# Fitting a nanobody to a helix-and-loop site on a DUF1801 protein

The site on this DUF1801 domain-containing protein from Cyanobacteriota posed a mixed chemical problem. Its helices presented leucine and isoleucine among polar side chains, and an adjoining loop carried serines and negative charge. A binder had to cover the hydrophobic surface without leaving the nearby polar groups buried and unpaired. All structures and binding outcomes described here were computed, not measured.

Target sequence: MVKTREQSLSDLADRIEQLQTKREEINQEISTLLKSEVAESGCWIVRYRAKGKGGAYWYYKWQSSQAIFVTKNGFKSCHQYIGKAGSPAFLKAVEMMKNRTKIEALNQVLHTLALGLNDLVEEATRYQKSDES

Starting nanobody (VHH): QVQLQESGGGLVQAGGSLRLSCAASGQTFSSGNMGWFRQAPGKEREFVALIFTDWVADYYADSVQGRFTISRDNAETTVYLQMNSLKPEDTAVYYCAALRKNSYSLNPSSFYWGQGTQVTVSS

Backbone model:
């Protein structure tokens, strides 16, 4: 080893600290998002055309592959009405979908950071073992 | 249908520790997301902690961060809440909660609920 063991361990410690800091930032962001309104997984916003007063209009609904929405009658449905584009209900639905998208993406980042931290700890252990002679 | 059984509640002095357990039964829930809520007299039920099966991080209410730890027994569908440095304001009925499939929401309607276990922290 040309570089000193102390220089190598110091470099690993710095990298571990950087990953831990990033992980904490992401955990805090997810924690905040979990307190907001979040769309369920397995559903998405679709539009459909229907006749109303003054002609046909575009409307929006939640759609899912499994019946996860509860109707007024207590039955479950794969659909839940939202409203027209720009309505308060539409804006809320979009915000809920945005929050879900952020949570899912940030959780993927946490997985990568966890793998990276495991790798750095494994490398550090190798230097400690080589020091036990 | 999920059945949740809490245990481990009791009386403890301020600064003490207590560990709550929750066993899930009635169907396979080994991959389910679970958490704890609490309700003090005259107050609304509030979030305490949540553990996701597929995630690397657990989530806590600000009021318990650093003092409470949620964990899961890999061999069983049992979730634990380790409560350290207990304060009188932690006195409440603690509810085990199982998150409905596909939910990320902390809204109480997103959970199946246990019957609750009383925790009392005396000063």
């Amino acid at each position: 080893m040309v570089k000193t063991r102390e220089q190598s361990l110091s470099d690993l410690a710095d990298r571990i600290e950087q990953l831990q800091t990033k992980r904490e930032e992401i955990n805090q962001e997810i924690s905040t998002l979990l307190k907001s309104e979040v769309a369920e997984s397995g559903c998405w916003i679709v539009r459909y055309r229907a006749k109303g007063k003054g002609g046909a209009y575009w409307y929006y609904k939640w759609q899912s592959s499994q019946a996860i929405f509860v109707t007024k009658n207590g039955f479950k449905s794969c659909h839940q009405y939202i409203g027209k584009a720009g309505s308060p209900a539409f804006l809320k639905a979009v915000e809920m979908m945005k929050n879900r998208t952020k949570i899912e993406a940030l959780n993927q980042v946490l997985h990568t950071l966890a793998l990276g931290l495991n790798d750095l700890v494994e490398e550090a252990t190798r230097y400690q073992k080589s020091d036990e002679s | 249908q999920v059945q949740l059984q809490e245990s481990g509640g009791g009386l403890v002095q301020a600064g003490g520790s207590l560990r709550l357990s929750c066993a899930a039964s009635g169907q396979t829930f080994s991959s389910g997301n679970m958490g704890w809520f609490r309700q003090a007299p005259g107050k609304e039920r509030e979030f305490v902690a949540l553990i996701f099966t597929d995630w690397v991080a657990d989530y806590y209410a600000d009021s318990v961060q650093g003092r409470f730890t949620i964990s899961r027994d890999n061999a069983e569908t049992t979730v634990y809440l380790q409560m350290n440095s207990l304060k009188p304001e932690d006195t409440a009925v603690y509810y085990c909660a199982a998150l409905r499939k596909n939910s990320y929401s902390l809204n109480p309607s997103s959970f199946y609920w246990g019957q609750g276990t009383q925790v009392t922290v005396s000063s």

Residues are numbered sequentially along each chain, not by an antibody scheme. Each variant was compared with its parent, the best design up to that point. The first parent, the starting nanobody, could not be placed reliably on the target.

## 1. W55L, A57P, N102S, S103L

Combining W55L and A57P in CDR2 with N102S and S103L in CDR3 reduced predicted binding. Neither parent nor variant had a dependable binding mode, so contacts could not explain the result. The edits were dropped.

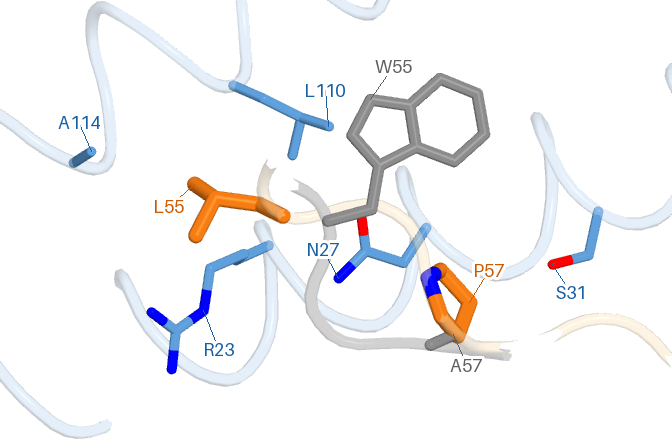
W55L and A57P near target Asn27, Ser31 and Leu110, with the old binder laid onto the new pose, old side chains in gray, new ones in orange and target residues in blue. These views use one predicted model apiece and draw its polar contacts as dashes; the text goes by what most predictions agree on, which may be fewer bonds.

## 2. W55Q, V56T, Y104E

The edits W55Q and V56T in CDR2, with Y104E in CDR3, were predicted to destabilize the complex. All three made the loops more polar and may have removed surface suited to burial, but the placement remained too uncertain to tell. The starting design stayed the parent.

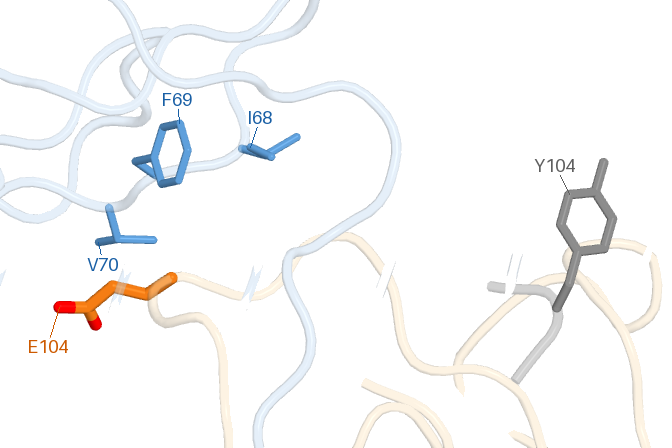
Y104E near target Ile68, Phe69 and Val70, with the old binder laid onto the new pose.

## 3. W55L, V56I, A57V

With W55L, V56I and A57V in CDR2, predicted binding improved greatly. A well-defined interface appeared, in which binder Leu55 rested against target Ile103 and Asn107. Binder Ile56 covered target Leu110 and His111 and made a backbone hydrogen bond to target Asn107, while binder Val57 only grazed target Asn27 and Leu110.

This aliphatic stretch plausibly fitted the helix better than one containing a bulky tryptophan. No edit was isolated, however, and W55L had not been enough alongside the other edits of variant 1. This variant became the parent.

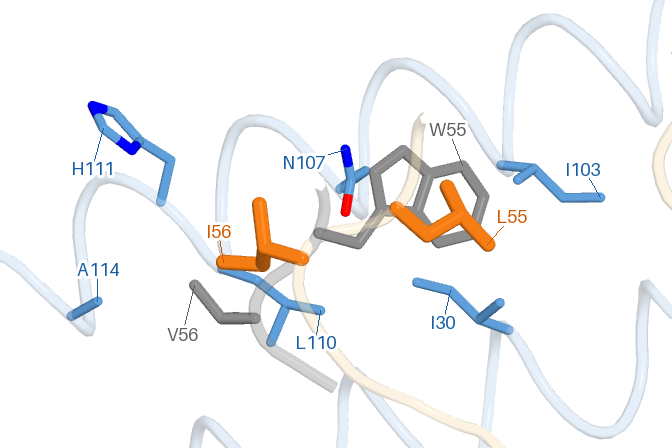
V56I and W55L with target Ile103, Asn107, Leu110 and His111.

## 4. D54Y, I56H, Y59E

Predicted binding was sharply reduced by the CDR2 edits D54Y, I56H and Y59E. In the parent, binder Asp54 and Ile56 made backbone hydrogen bonds to target Asn107, and binder Tyr59 lay across target Asn27, Ile30, Ser31 and Leu34. The variant lost its defined placement and was discarded. One likely cost was putting a carboxylate where an aromatic ring had covered hydrophobic side chains.

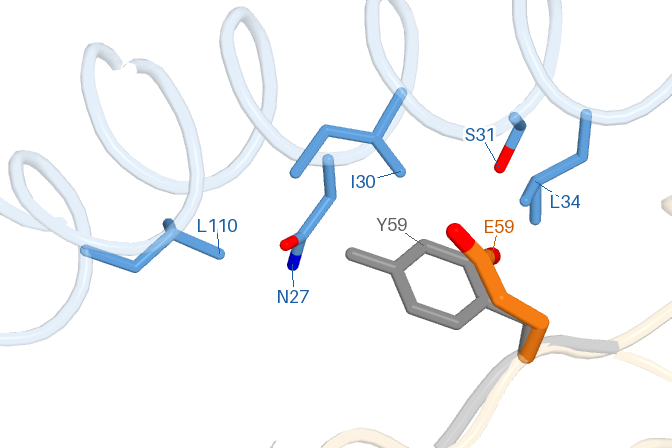
Y59E laid onto the parent's pose, beside target Asn27, Ile30, Ser31 and Leu34.

## 5. F29L, L99R, S103K, P108A

F29L in CDR1, together with L99R, S103K and P108A in CDR3, reduced predicted binding. Binder Ser103 had skimmed the target loop from Val38 to Ser41, whereas Lys103 leaned on target Glu40, which also gained a salt bridge from binder Arg100. Meanwhile, binder Lys101 lost contact with Glu40, and binder Asn102 traded a hydrogen bond to target Ser41 for simple packing.

Binder positions 29, 99 and 108 made no lasting target contact before or after, so any penalty there may have come through loop shape or folding. The parent was kept.

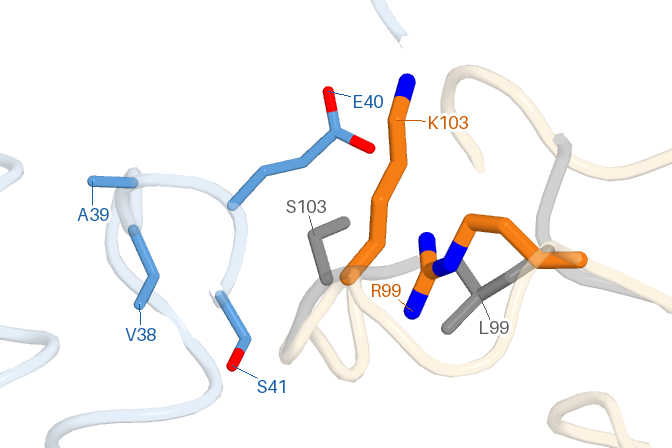
S103K and L99R with target Val38, Ala39, Glu40 and Ser41.

## 6. Y59T, N102D, S105D

Y59T in CDR2, plus N102D and S105D in CDR3, was predicted to destabilize the complex severely. In the parent, binder Asn102 had hydrogen-bonded to target Ser41, and binder Ser105 had brushed target Leu34. No reliable arrangement survived the edits, and they were dropped. Threonine was probably too small to replace the binder's Tyr59 ring, and the new aspartates may have been repelled by target Glu40.

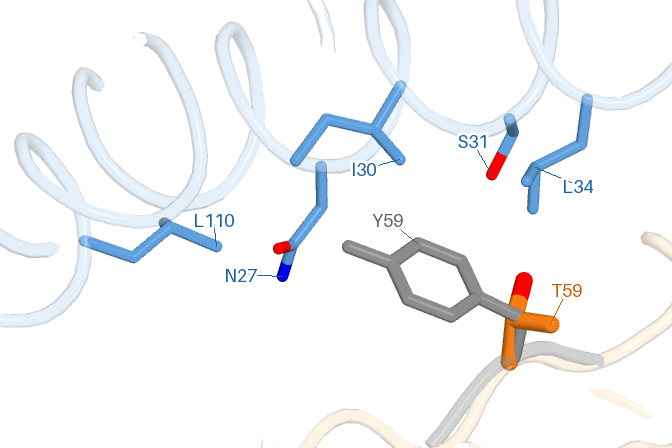
Y59T laid onto the parent's pose, near target Asn27, Ile30, Ser31 and Leu34.

## 7. L55F, Y59R, S103V, S105D

A large reduction in predicted binding followed L55F and Y59R in CDR2 with S103V and S105D in CDR3. The variant could not be placed with confidence, and the parent stood. Phenylalanine may have crowded the space that binder Leu55 filled beside target Ile103 and Asn107. Binder positions 59 and 105, both previously touching the hydrophobic target Leu34, also became charged.

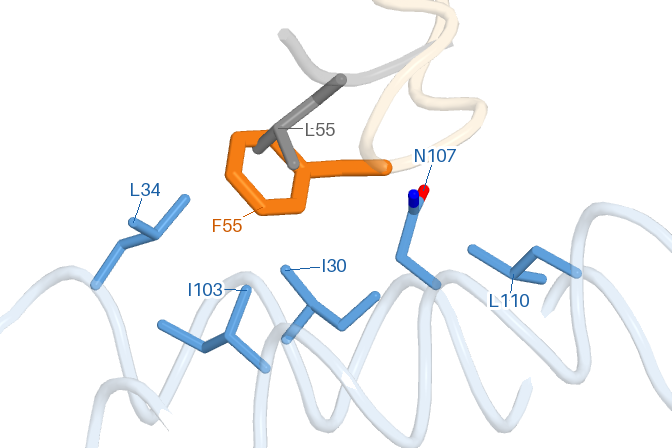
L55F among target Ile30, Leu34, Ile103, Asn107 and Leu110.

## 8. L55V, I56Y, S105Q, L106D

The CDR2 edits L55V and I56Y and the CDR3 edits S105Q and L106D greatly reduced predicted binding. Binder Leu106 had held target Leu34 through side-chain packing and a hydrogen bond between backbones. Aspartate could in principle keep that bond but would be a poor partner for leucine, and the resized CDR2 side chains may also have fitted badly. The variant had no clear binding mode and was set aside.

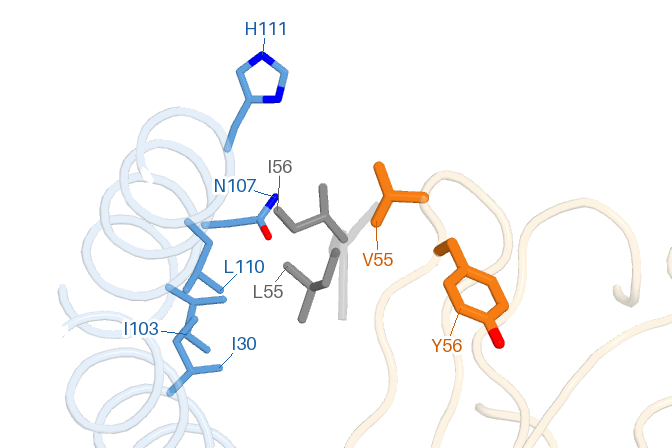
I56Y and L55V laid onto the parent's pose, near target Ile103, Asn107, Leu110 and His111.

## 9. V57I, N102T, Y104W

V57I in CDR2 and N102T and Y104W in CDR3 were predicted to destabilize the complex strongly. Binder Tyr104 had nestled among target Leu34, Val38 and Ile103, where tryptophan may have been too large. A β-branched threonine at binder position 102 could also have disturbed the backbone pairing with target Ser41. The variant's geometry was too uncertain to separate these possibilities, and the parent was retained.

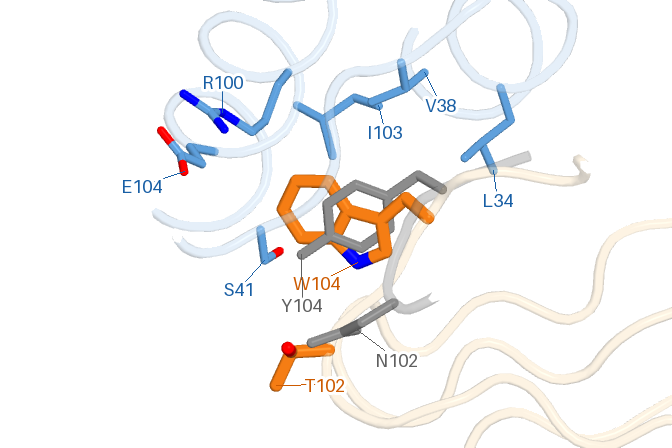
Y104W and N102T with target Leu34, Val38, Ser41 and Ile103.

## 10. I56K, K101R, S105F

When I56K in CDR2 was combined with K101R and S105F in CDR3, predicted binding was much reduced. Lysine brought charge to a position that had covered target Leu110 and His111. Phenylalanine added bulk where the small binder Ser105 had sat at the edge of target Leu34. Either could explain why the interface became ill-defined, and none of the edits was kept.

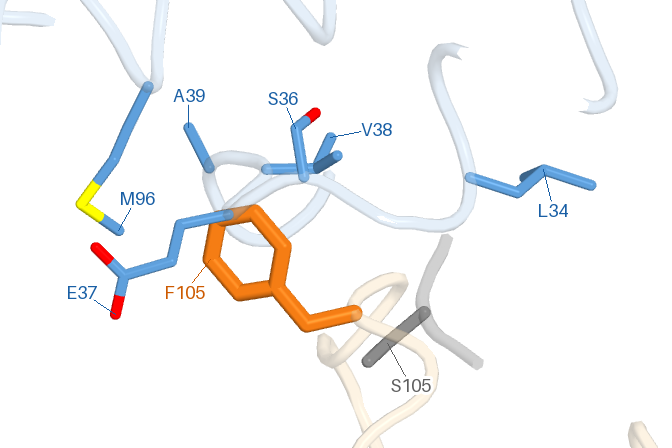
S105F laid onto the parent's pose, near target Leu34, Ser36, Glu37 and Val38.

## 11. L55N, Y59L, K101Y

L55N and Y59L in CDR2, with K101Y in CDR3, reduced predicted binding by a wide margin. The variant had no trustworthy placement and was discarded. Asparagine probably weakened the hydrophobic contact with target Ile103, and tyrosine removed a positive charge beside target Glu40. Leucine kept binder position 59 hydrophobic but lacked tyrosine's reach and hydroxyl group.

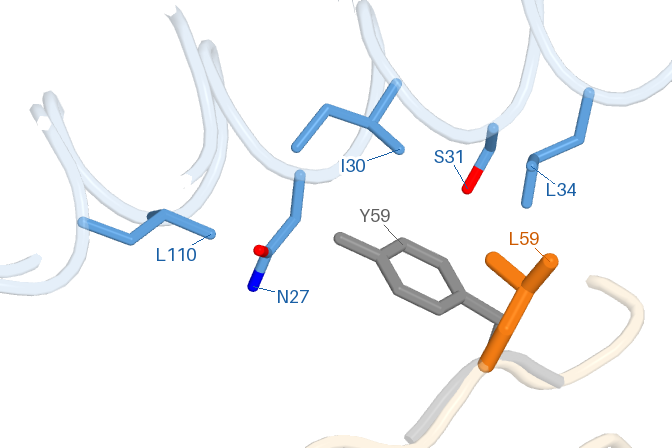
Y59L laid onto the parent's pose, beside target Asn27, Ile30, Ser31 and Leu34.

## 12. T53Q, I56V, V57A, S103K

T53Q, I56V and V57A in CDR2, with S103K in CDR3, were predicted to stabilize the complex. Binder positions 56 and 57 returned to their starting residues with the same contacts, so the larger side chains of variant 3 were dispensable here. Binder Gln53, like the threonine before it, had no consistent target partner, while binder Tyr59 gained a hydrogen bond to target Asn27.

Binder Lys103 replaced serine's glancing contacts with packing against target Glu40, a plausible charge match. Since S103K had also been part of the less favorable variant 5, it could not take the credit alone. All four edits were carried forward.

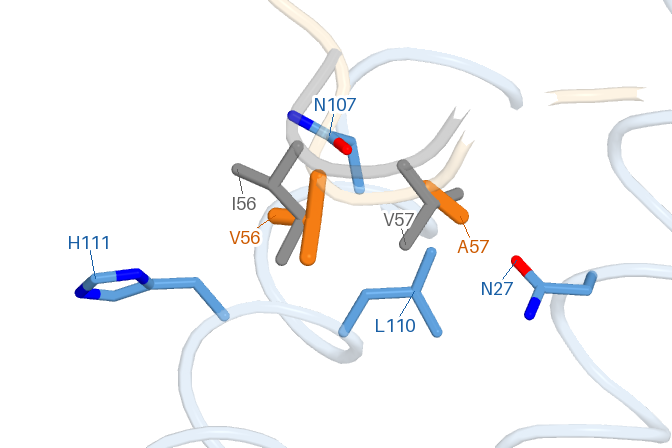
I56V and V57A with target Asn27, Asn107, Leu110 and His111.

## 13. M34I, N102S, F111D

M34I in CDR1, with N102S and F111D in CDR3, improved predicted binding. Binder Ser102 kept the backbone pairing with target Ser41 but lost asparagine's other hydrogen bond to it. Instead, it hydrogen-bonded to target Glu40 and fitted closely against both residues. Binder Arg100 formed a salt bridge with Glu40 as binder Lys101 lost its contact there.

Elsewhere, binder Leu55 reached target Leu34, and binder Tyr104 exchanged target Ile103 for target Arg100. The shorter serine may have let the loops settle together, although binder positions 34 and 111, with no stable target contact before or after, could have acted indirectly. This variant became the parent.

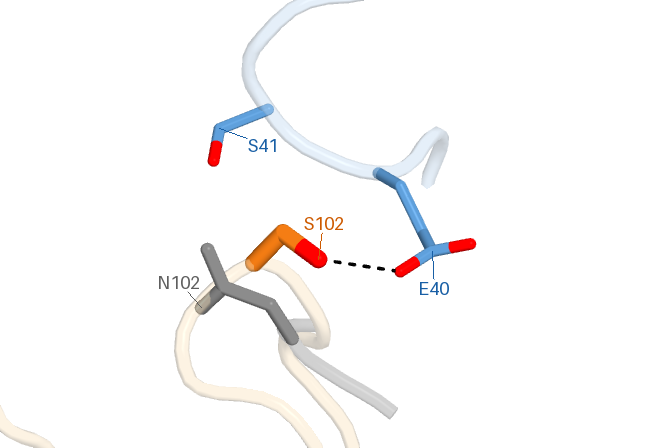
N102S beside target Glu40 and Ser41.

## 14. R100H, S102L, Y104T

The CDR3 edits R100H, S102L and Y104T were predicted to destabilize the complex greatly. They removed the arginine that had paired with target Glu40, the serine that had hydrogen-bonded to it, and the ring that had lain against target Val38 and Arg100. Losing these together probably released CDR3 from the target loop. No dependable binding mode remained, and the parent was kept.

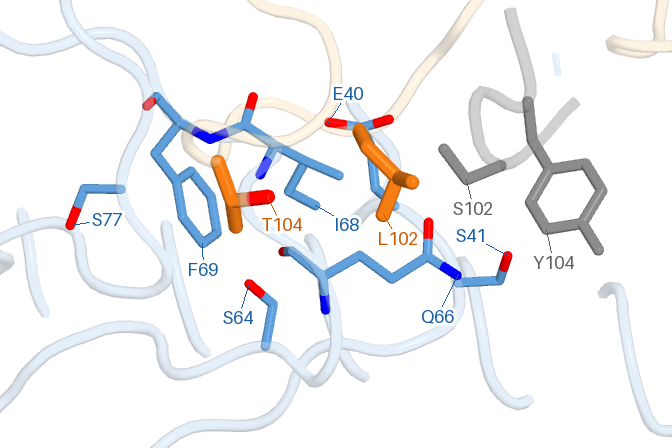
Y104T and S102L laid onto the parent's pose, with target residues including Glu40, Ser41 and Ile68.

## 15. D54G, K103H, N107R

With D54G in CDR2 and K103H and N107R in CDR3, predicted binding was reduced. Binder Gly54 preserved the backbone hydrogen bond to target Asn107, though glycine may have loosened the loop. Binder His103 met target Glu40 more lightly than lysine had, and binder Ser102 lost its packing there. Binder Arg107 merely extended a faint contact with target Lys35 and Ser36 to Glu37. A weaker hold on Glu40 was a plausible cause, and the edits were dropped.

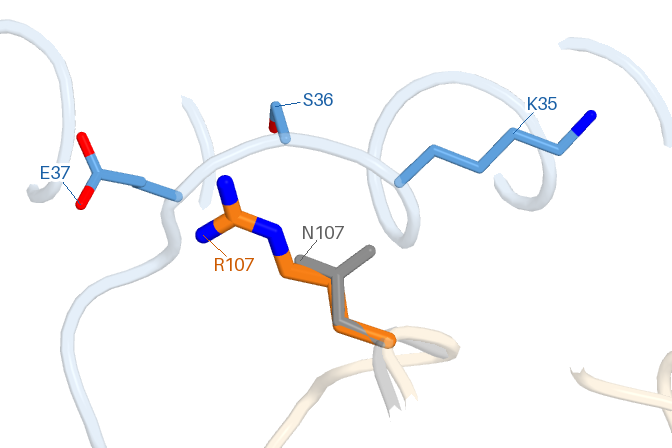
N107R near target Lys35, Ser36 and Glu37.

## What this target wants from a binder

The best design was variant 13, with a confidently modelled interface and predicted binding far better than at the start. It differed from the starting nanobody by M34I, T53Q, W55L, N102S, S103K and F111D.

Final sequence: QVQLQESGGGLVQAGGSLRLSCAASGQTFSSGNIGWFRQAPGKEREFVALIFQDLVADYYADSVQGRFTISRDNAETTVYLQMNSLKPEDTAVYYCAALRKSKYSLNPSSDYWGQGTQVTVSS

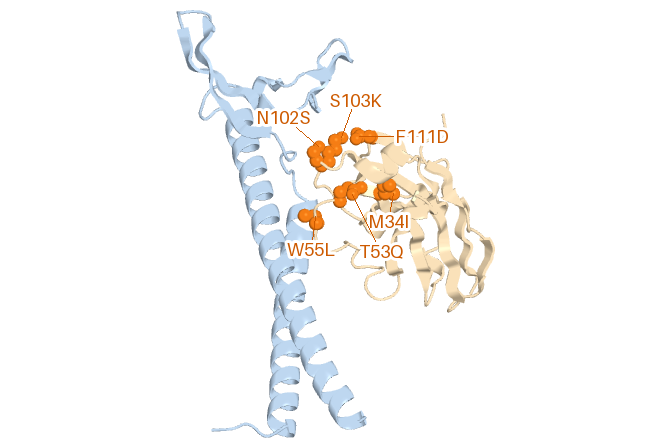
The final complex, with the target in pale blue, the binder in pale orange and side chains that differ from the start as orange spheres.

Because edits always came in groups, preferences at single positions remain inferences. On the helices, the predictions favored moderately sized aliphatic side chains in CDR2: leucine at binder position 55 against target Leu34 and Asn107, and valine or isoleucine at 56 against target Leu110 and His111. Backbone hydrogen bonds tied binder positions 54 and 56 to target Asn107. Binder Phe52, Tyr59 and Leu106 also gathered around target Leu34, with Tyr59 hydrogen-bonding to target Asn27.

At the target loop, the predictions favored positive charge and a small hydrogen-bonding residue. Binder Arg100, Ser102 and Lys103 engaged target Glu40, Ser102 paired with the backbone of target Ser41, and binder Tyr104 covered target Val38 and Arg100.

The predictions disfavored combinations that replaced binder Tyr59 or Tyr104, put aromatic or strongly polar side chains at binder positions 55 or 56, placed aspartate at binder positions 102, 105 or 106, or stripped target Glu40 of its partners.